Interviewer: What is the target, and where does the binder sit on it?

Designer: It is a Nudix hydrolase domain-containing protein. A 65-residue minibinder lies against a largely hydrophobic helix of the target and reaches the neighbouring loop and strands. Every structure and outcome here is a model's prediction, untested by experiment.

Interviewer: The target sequence is: MTENKNTDSLRGALTTLNFLNRLTSDVQLMLRRPARMQYAALCYRIRKKTKALEILMITSRDTGRWVIPKGWPMQGKRAHEVAEREAYEEAGVKGHVQKSTIGYYLYQKRMDHGLKISVKVQVHALEVDDLCKHFPEEGRRQLEWVDYKEAASRVAEPSLKDLILAFGERMAAPSAPMPKAAIG

The starting binder is: NNHEGETDSEKFDRIYAELRKAFNVYLKERKKYEKNPTKKSLKKFLKALKEFLKRKRAFMRIMRH

What holds them together?

Designer: The binder's Y16, L19, R20 and F23 gather around the target's L31, while its L49, F52 and K56 cover the target's L20, L23 and V27. Each round mutates the working design, meaning the best so far, and is compared with it.

Interviewer: Tell me whether L49H affects binding.

Designer: It seems to: predicted binding weakens sharply. L49, in the binder's second helix, rests against the target's L20, and the variant has no reliable placement. A polar ring probably suits that greasy spot poorly.

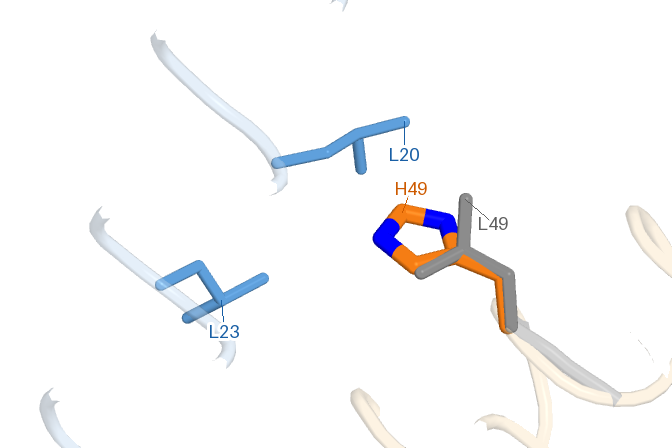
L49H is overlaid on the earlier pose near target L20 and L23, with the old side chain gray, the new one orange and target residues blue. Here and below, any dashes link polar atoms that lie close in one sampled model; the text counts only contacts that most of the models share.

Interviewer: If F12Y and L49Q were adopted, would they be worth keeping?

Designer: No, modelled binding declines. F12, in the first helix, lies against the target's A35, M37 and K120. Both mutations add polarity at packing positions, but the resulting pose is uncertain and I can't divide the blame.

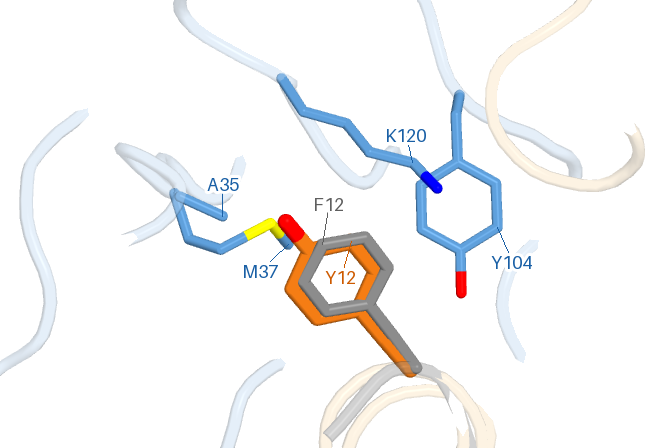
F12Y is overlaid on the earlier pose near target A35, M37, Y104 and K120.

Interviewer: Do D8V and L19I strengthen or weaken the complex?

Designer: They are predicted to weaken it. In the first helix, D8 only grazes the target around T101 and Y104, while L19 leans on the target's L31. No dependable pose emerges, so contacts can't say which change matters.

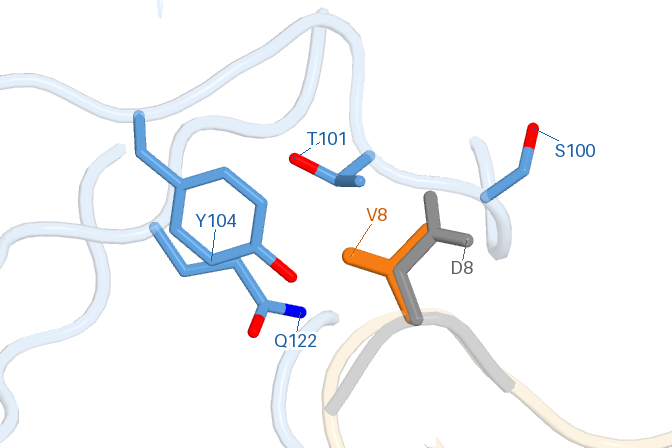
D8V is overlaid on the earlier pose near target S100, T101, Y104 and Q122.

Interviewer: Evaluate R20Q with Y26S: better binder, worse binder, or equivalent?

Designer: Much worse, by prediction. R20 hydrogen-bonds to the backbone of the target's L31, Y26 to the target's T24, and each packs against its partner. Shorter side chains may not reach, though the new geometry is unresolved and neither mutation is isolated.

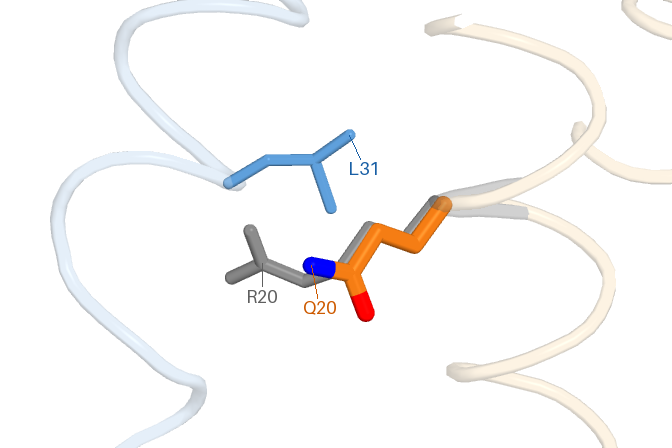
R20Q is overlaid on the earlier pose beside target L31.

Interviewer: Does F23L make this a weaker binder?

Designer: Yes, it is expected to be weaker, with no clear pose. The F23 ring spans the target's T24, V27, Q28 and L31. Leucine is hydrophobic too, but presumably too small to cover that surface.

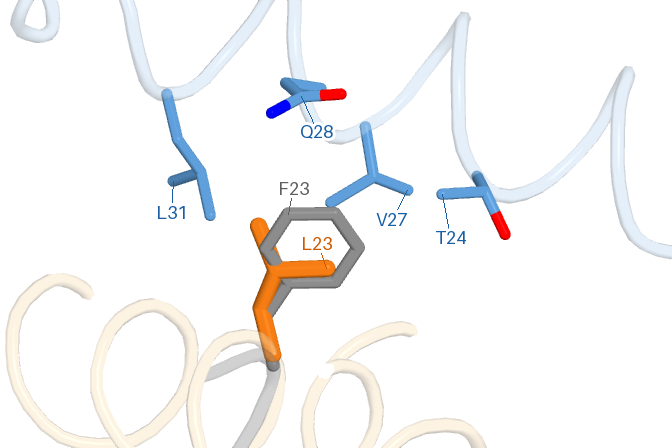
F23L is overlaid on the earlier pose near target T24, V27, Q28 and L31.

Interviewer: Would L19I alone leave it binding any differently from the working design?

Designer: No, essentially no differently in the model, so it isn't kept. Isoleucine only brushes the target's M30 and L31. The pose shifts, and the binder's F12 trades the target's K120 for I117. This suggests the earlier paired loss came from D8V or the combination.

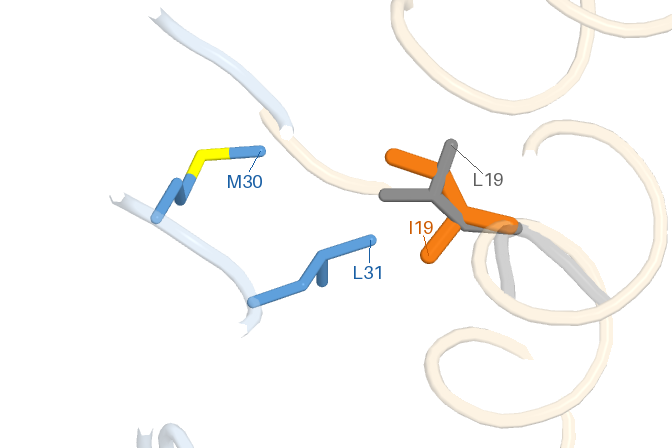
L19I is shown near target M30 and L31, with the old binder overlaid on the new pose.

Interviewer: Tell me whether L19D with L49N affects binding.

Designer: It seems to: computed binding falls steeply, and the binder finds no settled position. Leucines facing the target's L31 and L20 become short side chains, one charged and one polar, which would be costly to bury. Either could be responsible.

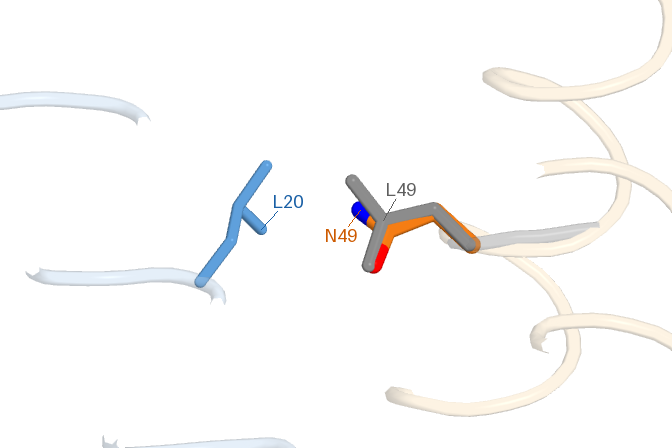
L49N is overlaid on the earlier pose beside target L20.

Interviewer: Would F45L and H65S be worth keeping?

Designer: No, predicted binding declines. F45, in the second helix, hardly reaches the target's L20, and the terminal H65 just skims the target's G103. Those faint contacts don't explain the loss, and the variant's pose is uncertain.

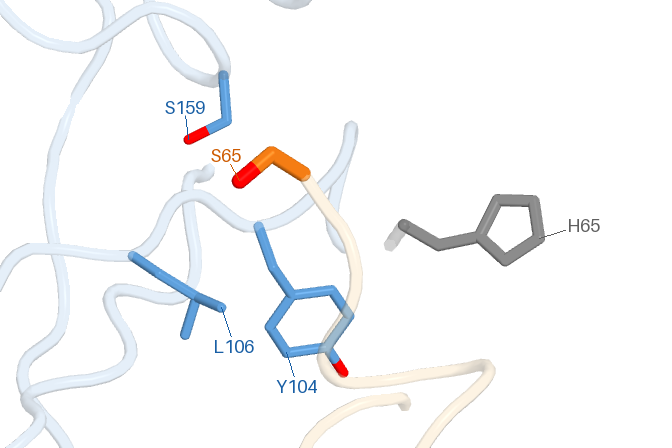
H65S is overlaid on the earlier pose near target Y104, L106 and S159.

Interviewer: Does M60P strengthen or weaken the complex?

Designer: It strengthens it in the model and enters the working design. M60, in the binder's C-terminal loop, has no lasting target contact, whereas proline nestles against the target's M111 and L115. The pose shifts: the binder's F12 leaves the target's K120, D8 meets the target's L115, and D8 and S9 hydrogen-bond to the target backbone at K116 and S118. Proline may help both as a nonpolar surface and by restraining the loop.

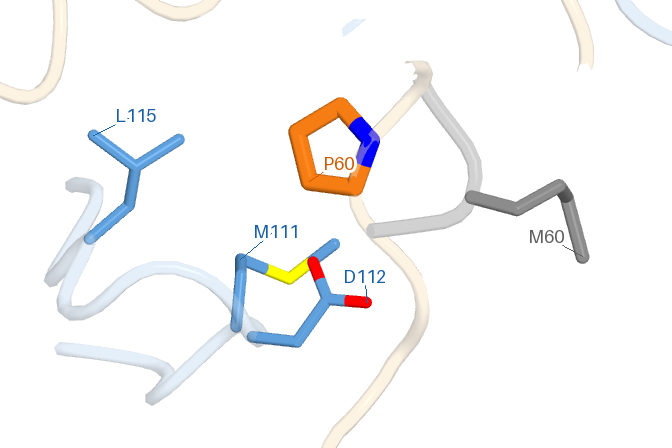
M60P is shown near target M111, D112 and L115, with the old binder overlaid on the new pose.

Interviewer: Evaluate Y16R with F59Y: better, worse, or equivalent?

Designer: A better predicted binder, so both stay. In this pose Y16 hydrogen-bonds to the target backbone at M30 and R33. Arginine keeps those bonds, adds L31's backbone, and still packs against L31 and A35. It plausibly suits the carbonyls exposed where the target helix ends. The binder's Y59 rests on M30 just as F59 does, though neither mutation can be credited alone.

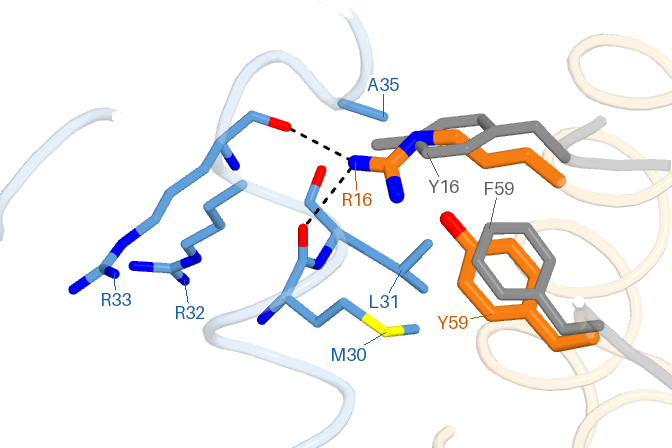
Y16R and F59Y are shown with target M30, L31, R32, R33 and A35.

Interviewer: Do S9D and A58L make this a weaker binder?

Designer: No, a stronger one by prediction, and both are carried forward. Aspartate keeps serine's bond to the target's S118 backbone, adds one to its side chain, and forms a salt bridge with the target's R36. L58 scarcely touches the target's H113, and the binder's L49 loses contact with L20. The aspartate looks the likelier contributor, but this round doesn't isolate it.

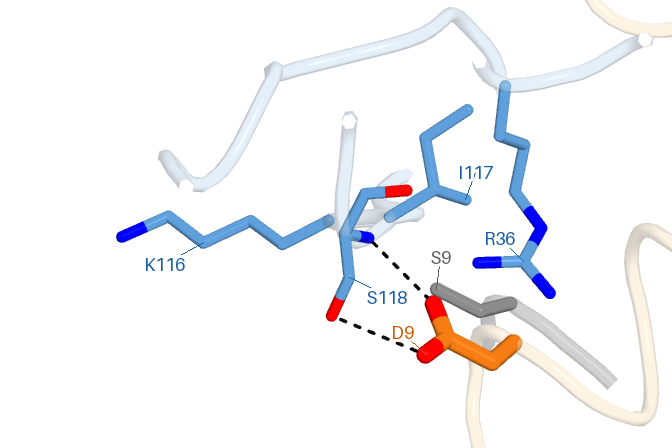
S9D is shown with target R36, K116, I117 and S118.

Interviewer: Would D9H with M63I leave it binding any differently?

Designer: Yes, far more weakly, as modelled. Histidine touches the target's R36 and I117 but loses the salt bridge and the S118 hydrogen bonds. In the binder's loop, I63 turns a glancing contact into packing against the target's R110, M111 and D112, with a backbone hydrogen bond. Those additions apparently can't offset the loss, though I63 could carry its own cost.

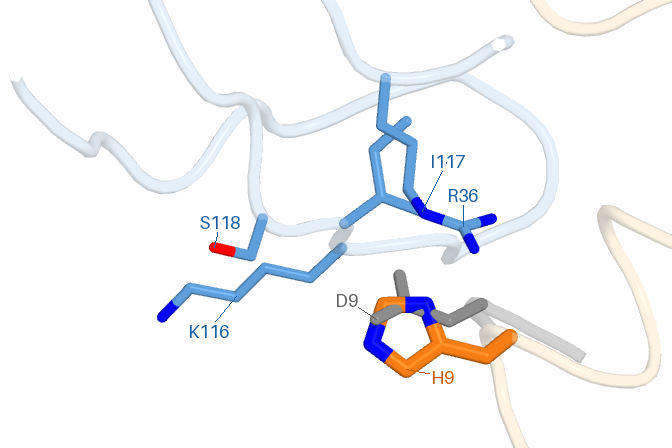
D9H is shown with target R36, K116, I117 and S118.

Interviewer: Tell me whether D9Q with R20M affects binding.

Designer: It seems to: expected binding drops a long way. Glutamine keeps the bond to the target's S118 backbone but loses the side-chain bond and the R36 salt bridge. Methionine still lies against the target's L31 but cannot replace arginine's hydrogen bond. Both losses may contribute.

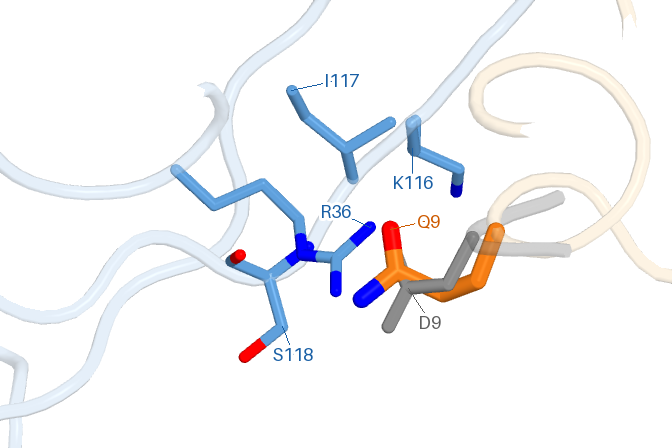
D9Q is shown with target R36, K116, I117 and S118.

Interviewer: If K56Y were adopted, would it be worth keeping?

Designer: Yes, predicted binding improves, and it joins the working design. At this stage K56, in the second helix, contacts only the target's V27. Tyrosine covers L23 as well, and a broad ring probably suits that hydrophobic patch better than a charged chain. The binder's L49 regains L20 and its M63 reaches W72 and I117, while its P60 leaves L115 and its I62 leaves W72.

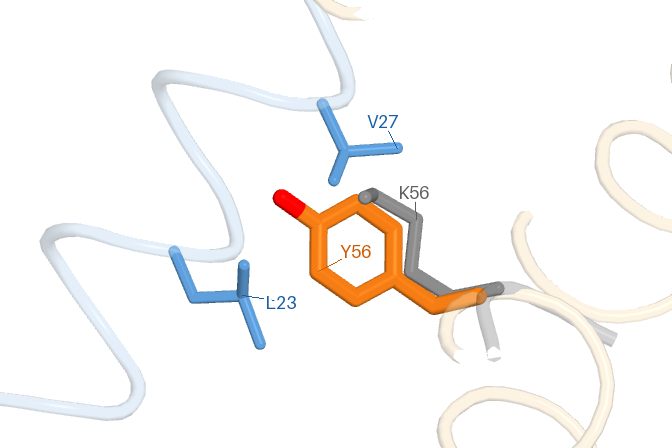
K56Y is shown with target L23 and V27.

Interviewer: Does D9Q alone strengthen or weaken the complex?

Designer: It weakens the modelled complex and is dropped. Glutamine still touches the target's R36 and bonds to the S118 backbone, but the salt bridge and the S118 side-chain bond disappear. That supports a short, negatively charged side chain here.

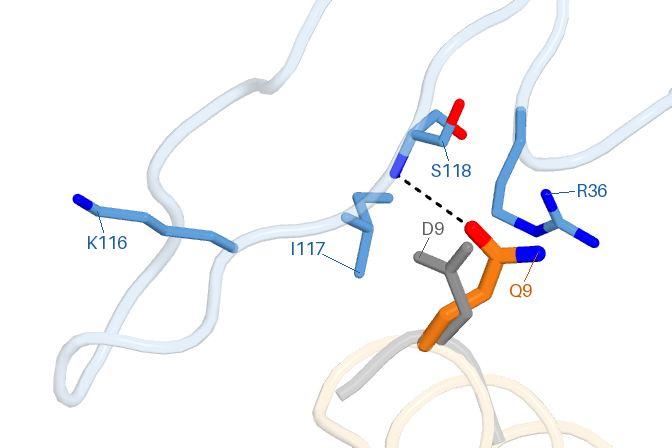
D9Q is shown beside target R36, K116, I117 and S118.

Interviewer: Which design is best overall?

Designer: The one carrying S9D, Y16R, K56Y, A58L, F59Y and M60P. It is predicted to bind far better than the start, with a confidently modelled interface.

Its sequence is: NNHEGETDDEKFDRIRAELRKAFNVYLKERKKYEKNPTKKSLKKFLKALKEFLKRYRLYPRIMRH

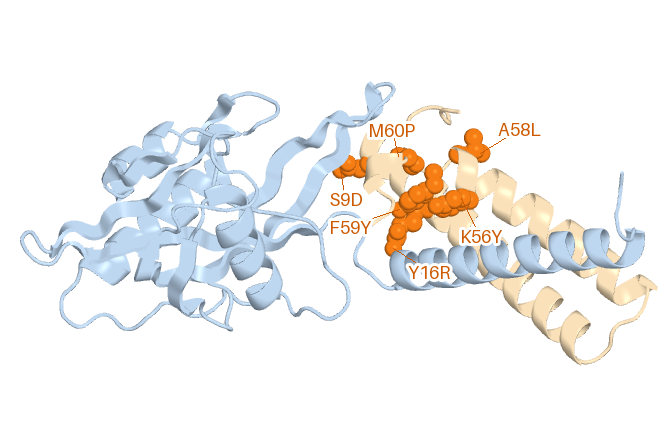
The whole final complex shows the target in pale blue, the binder in pale orange and the changed side chains as orange spheres.

Interviewer: What does this target want from a binder?

Designer: The predictions favor hydrophobic cover along the target helix: aromatic rings at binder positions 23, 52 and 56, and leucine at 49. Around it they favor well-placed polar groups. The binder's R16 and R20 bond to the backbone at that helix's end, Y26 and R30 bond to the target's T24, and D9 and D13 pair with the target's R36. In the binder's loop, proline at 60 suits the target's M111.

They argue against shrinking F23, putting polar residues at 49, or removing the charge at 9. Replacing R20 or Y26 also looks risky, although that evidence comes only from paired mutations.